The target is a MarR family transcriptional regulator from Selenomonadaceae.

Target sequence: MHEIHLKRVYEAAEPSDGVRVLVDRLWPRGIRKADLPYDVWAKEVTPSSELRTLYHRGEMPFAGFREGYAEELEASEGAAAFAERCREWLKTQNVTLLYAAKNQQENHALVLAAWLRQKIG

Starting minibinder sequence: MSLAEQYAQLVKDTKKYIKAHYKIVARGETSDAYVEAMFLLSLARQLKELKKAAGGGLAFEAQGEKLIRKIKRLYRKAARRYRRALRRAAQ

This is the structural model for those sequences.
């Protein structure tokens, strides 16, 4: 079965990654664009500037960020379209969400992956 | 953690994030204040849910009730300011 994977942009690309989707709003620091193998840059599914700012300043905990981002995704036509694209890709290959965040236990890519898995079933 | 411990912690956290809300407002960040106020509403819902699950009689219950009322006022004010700012920007 094909799956949604998460991988930091600084980790080596592997054939098993399948479709490689960058899910950061900004280009990852320290990586030239020619040097990151990715297939799609899905800016439309990234968290709002408000959520990013509140979370990074400590004005909102991760649980609040997670809930707010999931609500943004649920209300987003772009996110719905992206979920449909993921469903099609998963018929033949994995989908790997690429992110730069250092904290691998608390980041927006985890929230997006969970939301996608729920939507795609 | 017990329901009583979870409630006490949530009261403490709610005070922290209300304080953060005032700082956001002082910086004039209307859209951030509105989004943060929506998060505060979720904290108010959690306070109500924990109180219901525990059956009442919690150590910080009076403080929690005051925080819920304050959050409702802050949300209404933040929402009003945000909608006003959107209308001005559209002119």
């Amino acid at each position: 079965m094909h799956e949604i994977h998460l991988k930091r942009v600084y980790e080596a690309a592997e054939p098993s990654d399948g479709v490689r989707v960058l899910v950061d709003r900004l280009w990852p620091r320290g990586i030239r664009k020619a040097d990151l193998p990715y297939d799609v840059w899905a800016k439309e599914v990234t968290p709002s500037s408000e959520l990013r700012t509140l979370y990074h300043r400590g004005e909102m905990p991760f649980a609040g960020f997670r809930e707010g981002y999931a609500e943004e995704l649920e209300a987003s036509e772009g996110a719905a379209a992206f979920a449909e694209r993921c469903r099609e890709w998963l018929k033949t290959q994995n989908v790997t969400l690429l992110y730069a965040a250092k904290n691998q236990q608390e980041n927006h890519a985890l929230v997006l992956a969970a939301w996608l898995r729920q939507k795609i079933g | 953690m017990s329901l009583a411990e979870q409630y006490a912690q949530l009261v403490k956290d709610t005070k922290k994030y209300i304080k953060a809300h005032y700082k956001i407002v002082a910086r004039g960040e209307t859209s951030d204040a509105y989004v943060e106020a929506m998060f505060l509403l979720s904290l108010a819902r959690q306070l109500k849910e924990l109180k219901k699950a525990a059956g009442g009689g919690l150590a910080f219950e009076a403080q929690g009730e005051k925080l819920i009322r304050k959050i409702k006022r802050l949300y209404r004010k933040a929402a009003r300011r945000y909608r006003r700012a959107l209308r001005r920007a559209a002119q």

All structures and binding outcomes here are computed predictions, not measurements.

## Step 1

Is I24Y/E29Y/V35Y an upgrade to the starting binder?

Prediction: No, a large downgrade. Originally, binder I24 in helix 1 rests against target E59, loop residue E29 forms a salt bridge with target R57, and V35 in helix 2 nestles against target E50, L51 and L54. The variant cannot be placed reliably on the target. Three bulky rings may crowd the interface, but none can be blamed individually. The starting design remains the running best.

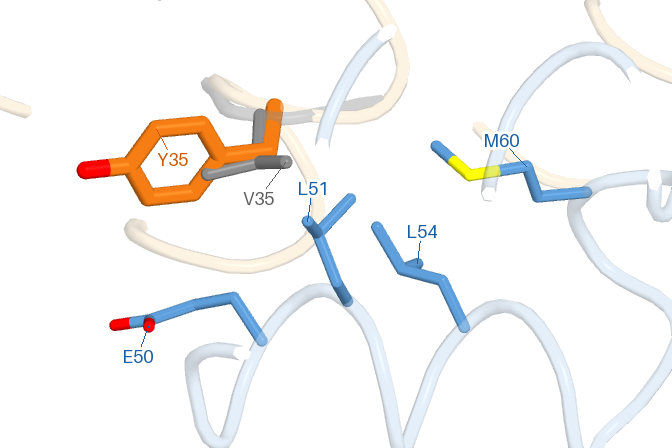
V35Y overlaid on the starting pose near target E50, L51 and L54, with the old side chain gray, the new one orange and target residues blue. Here and below, any dashes link polar atoms that lie close in one sampled model; the text follows the consensus of the predictions, so the two can differ.

## Step 2

Would E36Y/M38R disrupt binding to the target?

Prediction: No, it enhances binding. In helix 2, binder E36 touches only target L54, whereas Y36 also reaches E59 and M60 and hydrogen-bonds to the E59 backbone. An aromatic ring plausibly suits this partly hydrophobic patch better than a carboxylate. Binder M38 has no stable partner, while R38 forms a salt bridge with target E71.

Elsewhere, binder S42 gains a hydrogen bond to target E67, Y17 leaves target E59 and M60, and A20 also leaves E59. Both substitutions are carried forward, their separate contributions unknown.

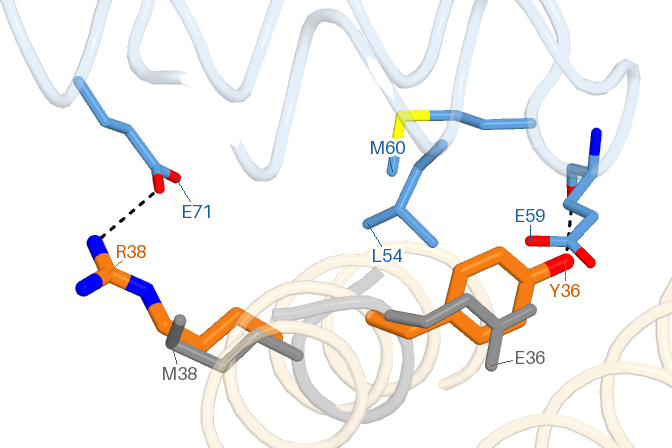
E36Y/M38R with target L54, E59, M60 and E71.

## Step 3

Does I24R/D32Q help or hurt?

Prediction: It hurts badly. In the running best, binder I24 lies against target L54 and E59, while D32 in helix 2 pairs with target R57 despite the nearby negative charge of E50. No dependable binding arrangement emerges for the variant. Charging a hydrophobic contact or removing the salt bridge could be responsible, and both substitutions are dropped.

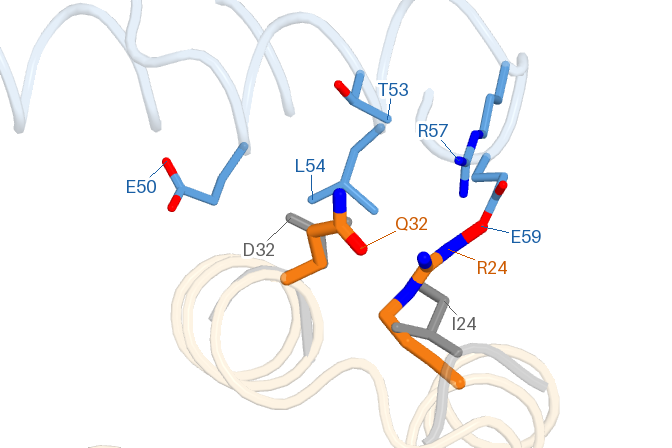
I24R/D32Q with target E50, L54, R57 and E59.

## Step 4

Is binding to the target enhanced by R27K/Y36R?

Prediction: No, it is greatly diminished. Binder R27 in helix 1 normally pairs with target E59 close to R57, and Y36 covers target L54, E59 and M60. The variant's placement is too uncertain to give new contacts. Since lysine preserves the charge at 27, losing the ring at 36 seems the likelier cause. The running best stands.

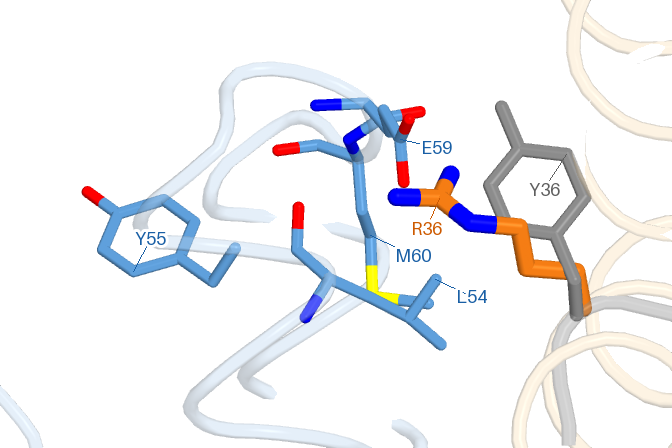
Y36R overlaid on the running best's pose near target L54, E59 and M60.

## Step 5

Could you briefly describe how Y17W/E29W/V35H fares against the running best?

Prediction: It fares far worse. Before the change, binder Y17 in helix 1 touches target P61, E29 pairs with target R57, and V35 fits against target E50, L51 and L54. Afterward, there is no trustworthy pose. Both substitutions at 35 introduce a larger, more polar ring, which hints at a snug hydrophobic site, though neither comes alone. Nothing is kept.

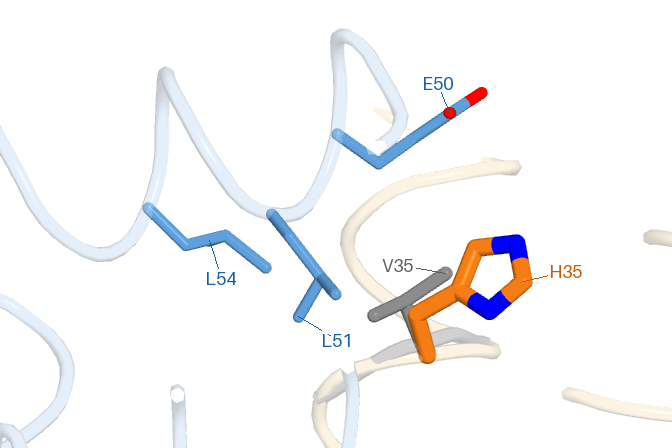
V35H overlaid on the running best's pose near target E50, L51 and L54.

## Step 6

Is my colleague right that R27D/F39I binds more poorly than the running best?

Prediction: Yes, much more poorly. Binder R27 pairs with target E59, and F39 in helix 2 lies across target M60, P61 and G64. The variant has no reliable placement. Aspartate may repel E59, and branched isoleucine may fail to cover the surface that a flat ring does. Both are discarded.

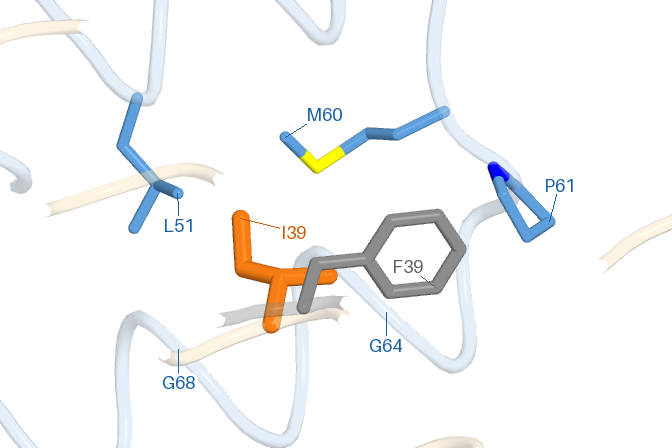
F39I with target M60, P61 and G64.

## Step 7

Is D32E/R38S an upgrade?

Prediction: No, more of a sidegrade. Binder E32 keeps the salt bridge that D32 makes to target R57 and now leans on target E50, while binder E29 loses its own bridge to R57. Binder S38 gives up arginine's pairing with target E71. That pairing therefore looks dispensable, unless E32 offsets its loss. The running best is unchanged.

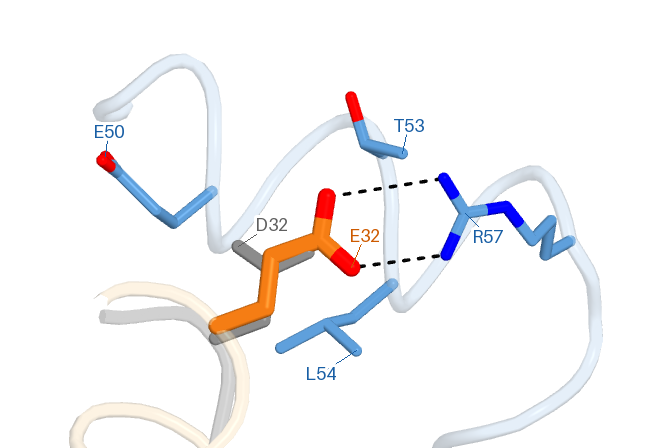
D32E with target E50, T53, L54 and R57.

## Step 8

Would I24K/F39L/S42Y disrupt binding to the target?

Prediction: Yes, severely. Binder I24 ordinarily touches target L54 and E59, F39 covers target M60, P61 and G64, and S42 in helix 2 hydrogen-bonds to target E67. How the variant sits is unresolved. A positive charge at 24 and loss of the ring at 39 each accompany a poor result again, but added bulk at 42 could also matter. None is retained.

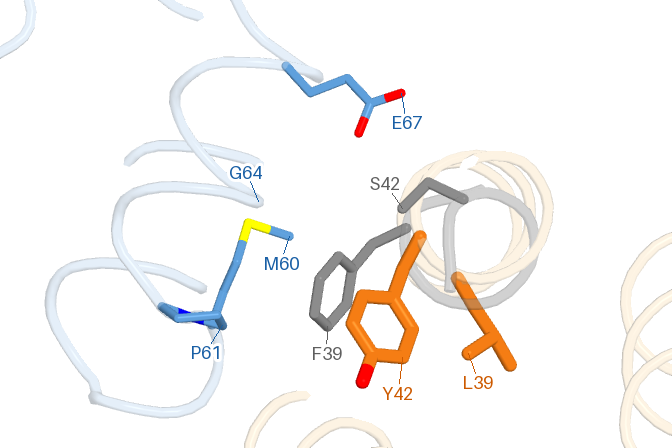
F39L/S42Y overlaid on the running best's pose near target M60, P61, G64 and E67.

## Step 9

Does T30I/D32L help or hurt?

Prediction: It helps. Binder D32 pairs with target R57 but sits near the like-charged E50. L32 instead settles against target E50, T53 and L54, suggesting that close packing and relief from repulsion outweigh the lost salt bridge. Binder position 30 in helix 2 has no lasting target contact either way, although an indirect effect is possible. Both substitutions join the running best.

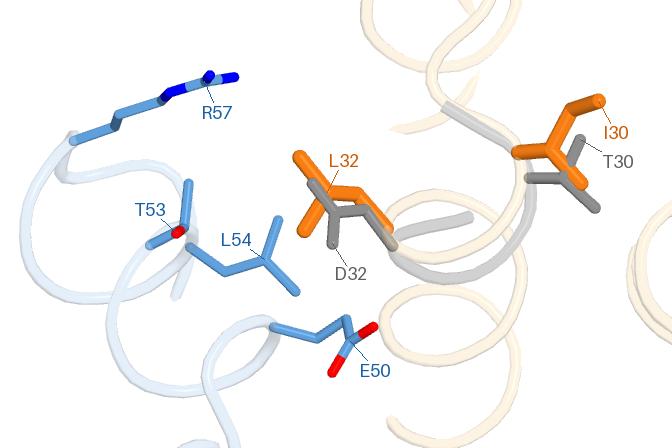
T30I/D32L with target E50, T53, L54 and R57.

## Step 10

Is binding to the target enhanced by R27K/S42N?

Prediction: No, it is essentially unaltered. Binder K27 stays near target R57 but loses arginine's bridge to E59. N42 still touches target E67, but hydrogen-bonds to E71 instead. Binder I24 also loses target E59, and R45 in helix 2 loses its bridge to target E71. Tolerance of lysine here points further toward Y36R as the problem in step 4. Neither substitution is adopted.

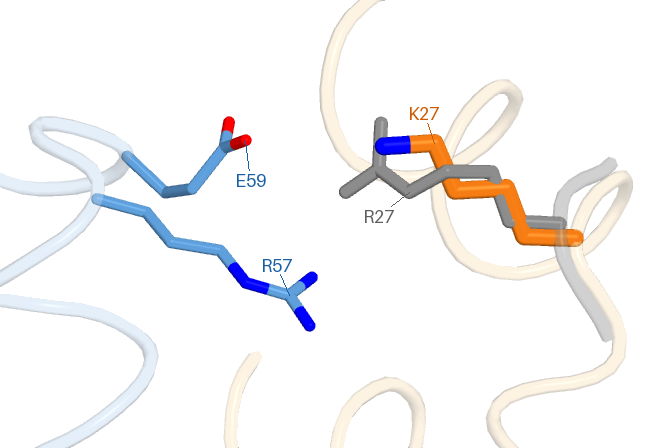
R27K with target R57 and E59.

## Step 11

How does A4E/A20M/Y22K fare compared with the running best?

Prediction: It fares better. All three positions lie in binder helix 1. A20 no longer has a steady partner, whereas the longer M20 reaches target E59, which binder I24 now leaves. Positions 4 and 22 make no sustained target contact before or after. Methionine's reach is the visible explanation, but effects on the helix itself cannot be excluded. All three are carried forward.

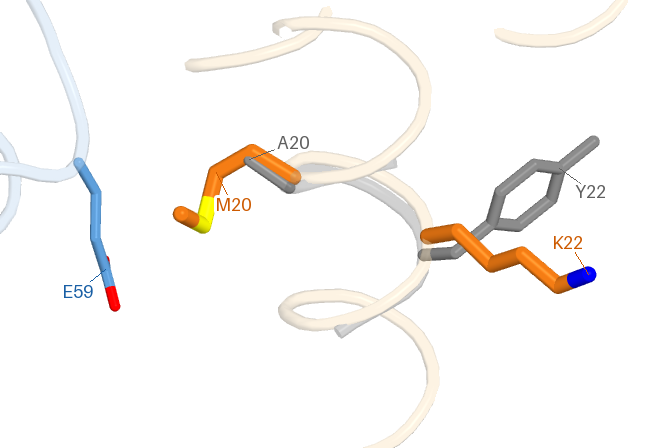
A20M/Y22K with target E59.

## Step 12

Is it true, as my colleague thinks, that R27M/L32K binds more poorly than the running best?

Prediction: Yes, by a wide margin. Binder M27 loses arginine's bridge to target E59. K32 picks up that pairing and keeps leucine's contacts with target E50 and L54, but loses T53 and brings a positive charge near R57. The bridges from binder E29 to target R57 and binder R45 to target E71 also disappear. Repulsion and lost contacts probably outweigh the new pairing, and the running best stays.

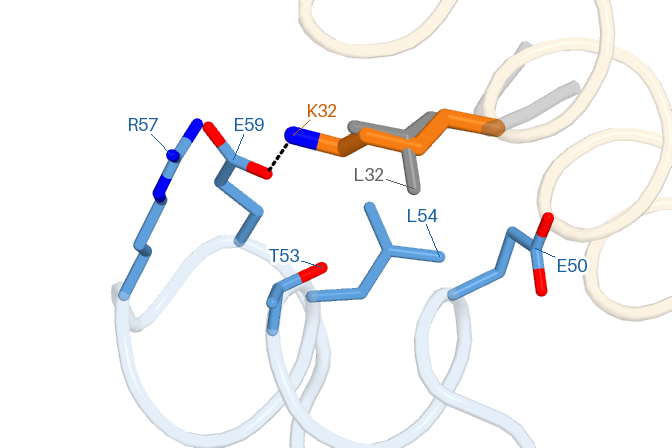
L32K with target E50, T53, L54, R57 and E59.

## Step 13

Is Y36H/R38K an upgrade?

Prediction: No, a sidegrade. Binder H36 loses target M60 but preserves tyrosine's contacts with L54 and E59, including the backbone hydrogen bond. Binder K38 lacks arginine's bridge to target E71, and R45 loses its own, while binder Y17 and I24 regain target E59. A smaller aromatic ring appears adequate, and pairing with E71 again seems optional. The running best is retained.

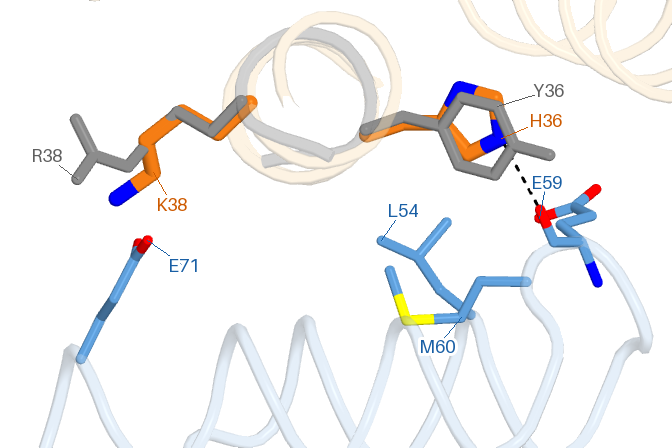
Y36H/R38K with target L54, E59, M60 and E71.

## Step 14

Would M20N/Y36R disrupt binding to the target?

Prediction: Yes, binding is badly disrupted. Binder N20 loses methionine's contact with target E59, although binder I24 regains that partner. R36 keeps target L54 and the hydrogen bond to the E59 backbone, but lacks tyrosine's packing against E59 and M60. The hydrogen bond apparently cannot make up for the packing lost around it. Both substitutions are set aside.

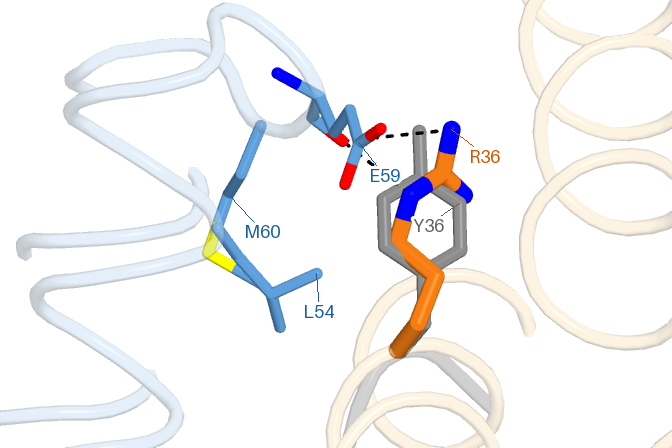
Y36R with target L54, E59 and M60.

## Step 15

Does Y17K/Y36R/R45A help or hurt?

Prediction: It hurts greatly. In the running best, binder Y17 rests on target P61, Y36 spans target L54, E59 and M60, and R45 pairs with target E67 and E71. The variant yields no credible pose. Removing two rings and a complementary charge may weaken several parts of the interface at once. Nothing is carried forward.

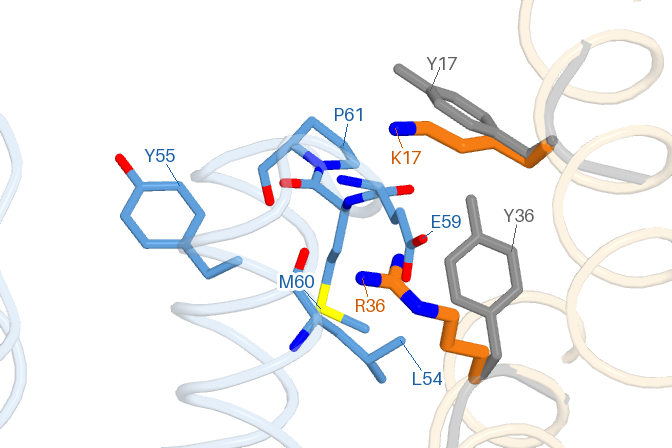
Y17K/Y36R overlaid on the running best's pose near target L54, E59, M60 and P61.

## Step 16

Is binding to the target enhanced by Y36H/F60G?

Prediction: No, it is about the same. Binder H36 again keeps target L54, E59 and the backbone hydrogen bond while losing M60. Binder Y17 gains target E59 and M60, and I24 gains target E59, perhaps compensating. The binder's own position 60 lies in a loop and has no persistent target contact as either residue. The running best holds.

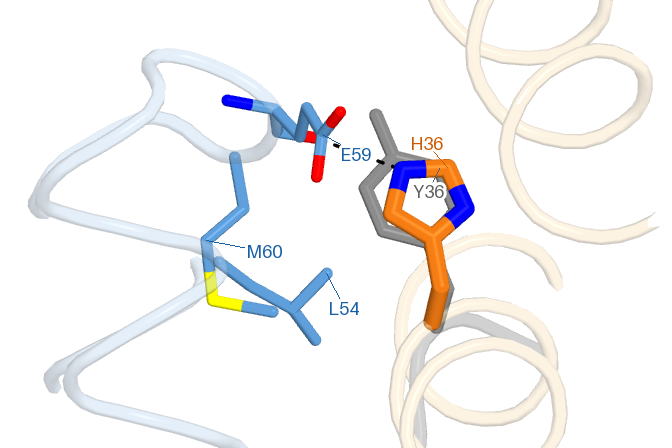
Y36H with target L54, E59 and M60.

## Step 17

Could you sum up how M20Y/R27Y/Y36R fares against the running best?

Prediction: It fares far worse. Binder Y20 touches target E59 as methionine does, and Y17 gains that contact, but Y27 forfeits arginine's salt bridge. R36 loses target M60 while keeping L54, E59 and the backbone hydrogen bond, and binder R45 loses target E71. The tolerated H36 has the same partners as R36, so contacts at 36 do not explain the drop. Arginine's charge or flexibility, or the change at 27, might. The variant is discarded.

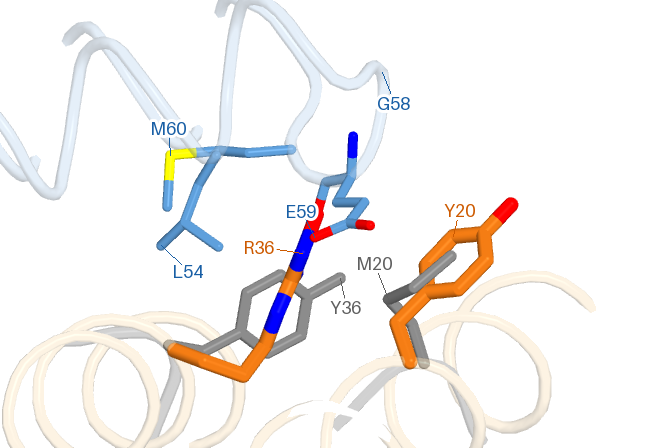
M20Y/Y36R with target L54, G58, E59 and M60.

## What the predictions favor

The overall best carries A4E/A20M/Y22K/T30I/D32L/E36Y/M38R, from steps 2, 9 and 11. It has a confidently modelled interface and is predicted to bind far better than the starting design.

Final sequence: MSLEEQYAQLVKDTKKYIKMHKKIVARGEISLAYVYARFLLSLARQLKELKKAAGGGLAFEAQGEKLIRKIKRLYRKAARRYRRALRRAAQ

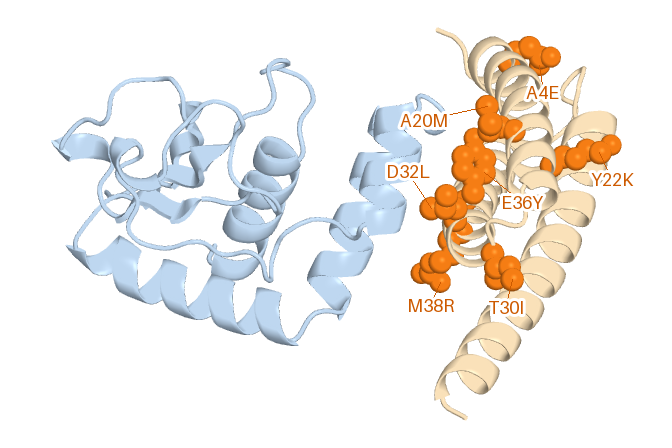
The final complex, with the target pale blue, the binder pale orange and side chains that differ from the start as orange spheres.

The predictions favor a largely hydrophobic face on binder helix 2: leucine at 32 against target E50, T53 and L54, compact valine at 35, and phenylalanine at 39 over target M60, P61 and G64. At 36 they favor tyrosine or histidine, rings that can both pack and hydrogen-bond to the target E59 backbone. From helix 1, binder Y17 and M20 support this face by touching target P61 and E59, respectively.

Around that core, the favored design places a positive residue at 27 near target E59, glutamate at 29 by target R57, and a small polar residue at 42 and arginine at 45 by target E67. Salt bridges to target E71 appear expendable. The predictions discourage arginine at 36, lysine at 32, rings at 35, aliphatic replacements at 39, positive or bulky residues at 24, and loss of the positive charge at 27. Because every substitution comes with others, each of these preferences remains an inference.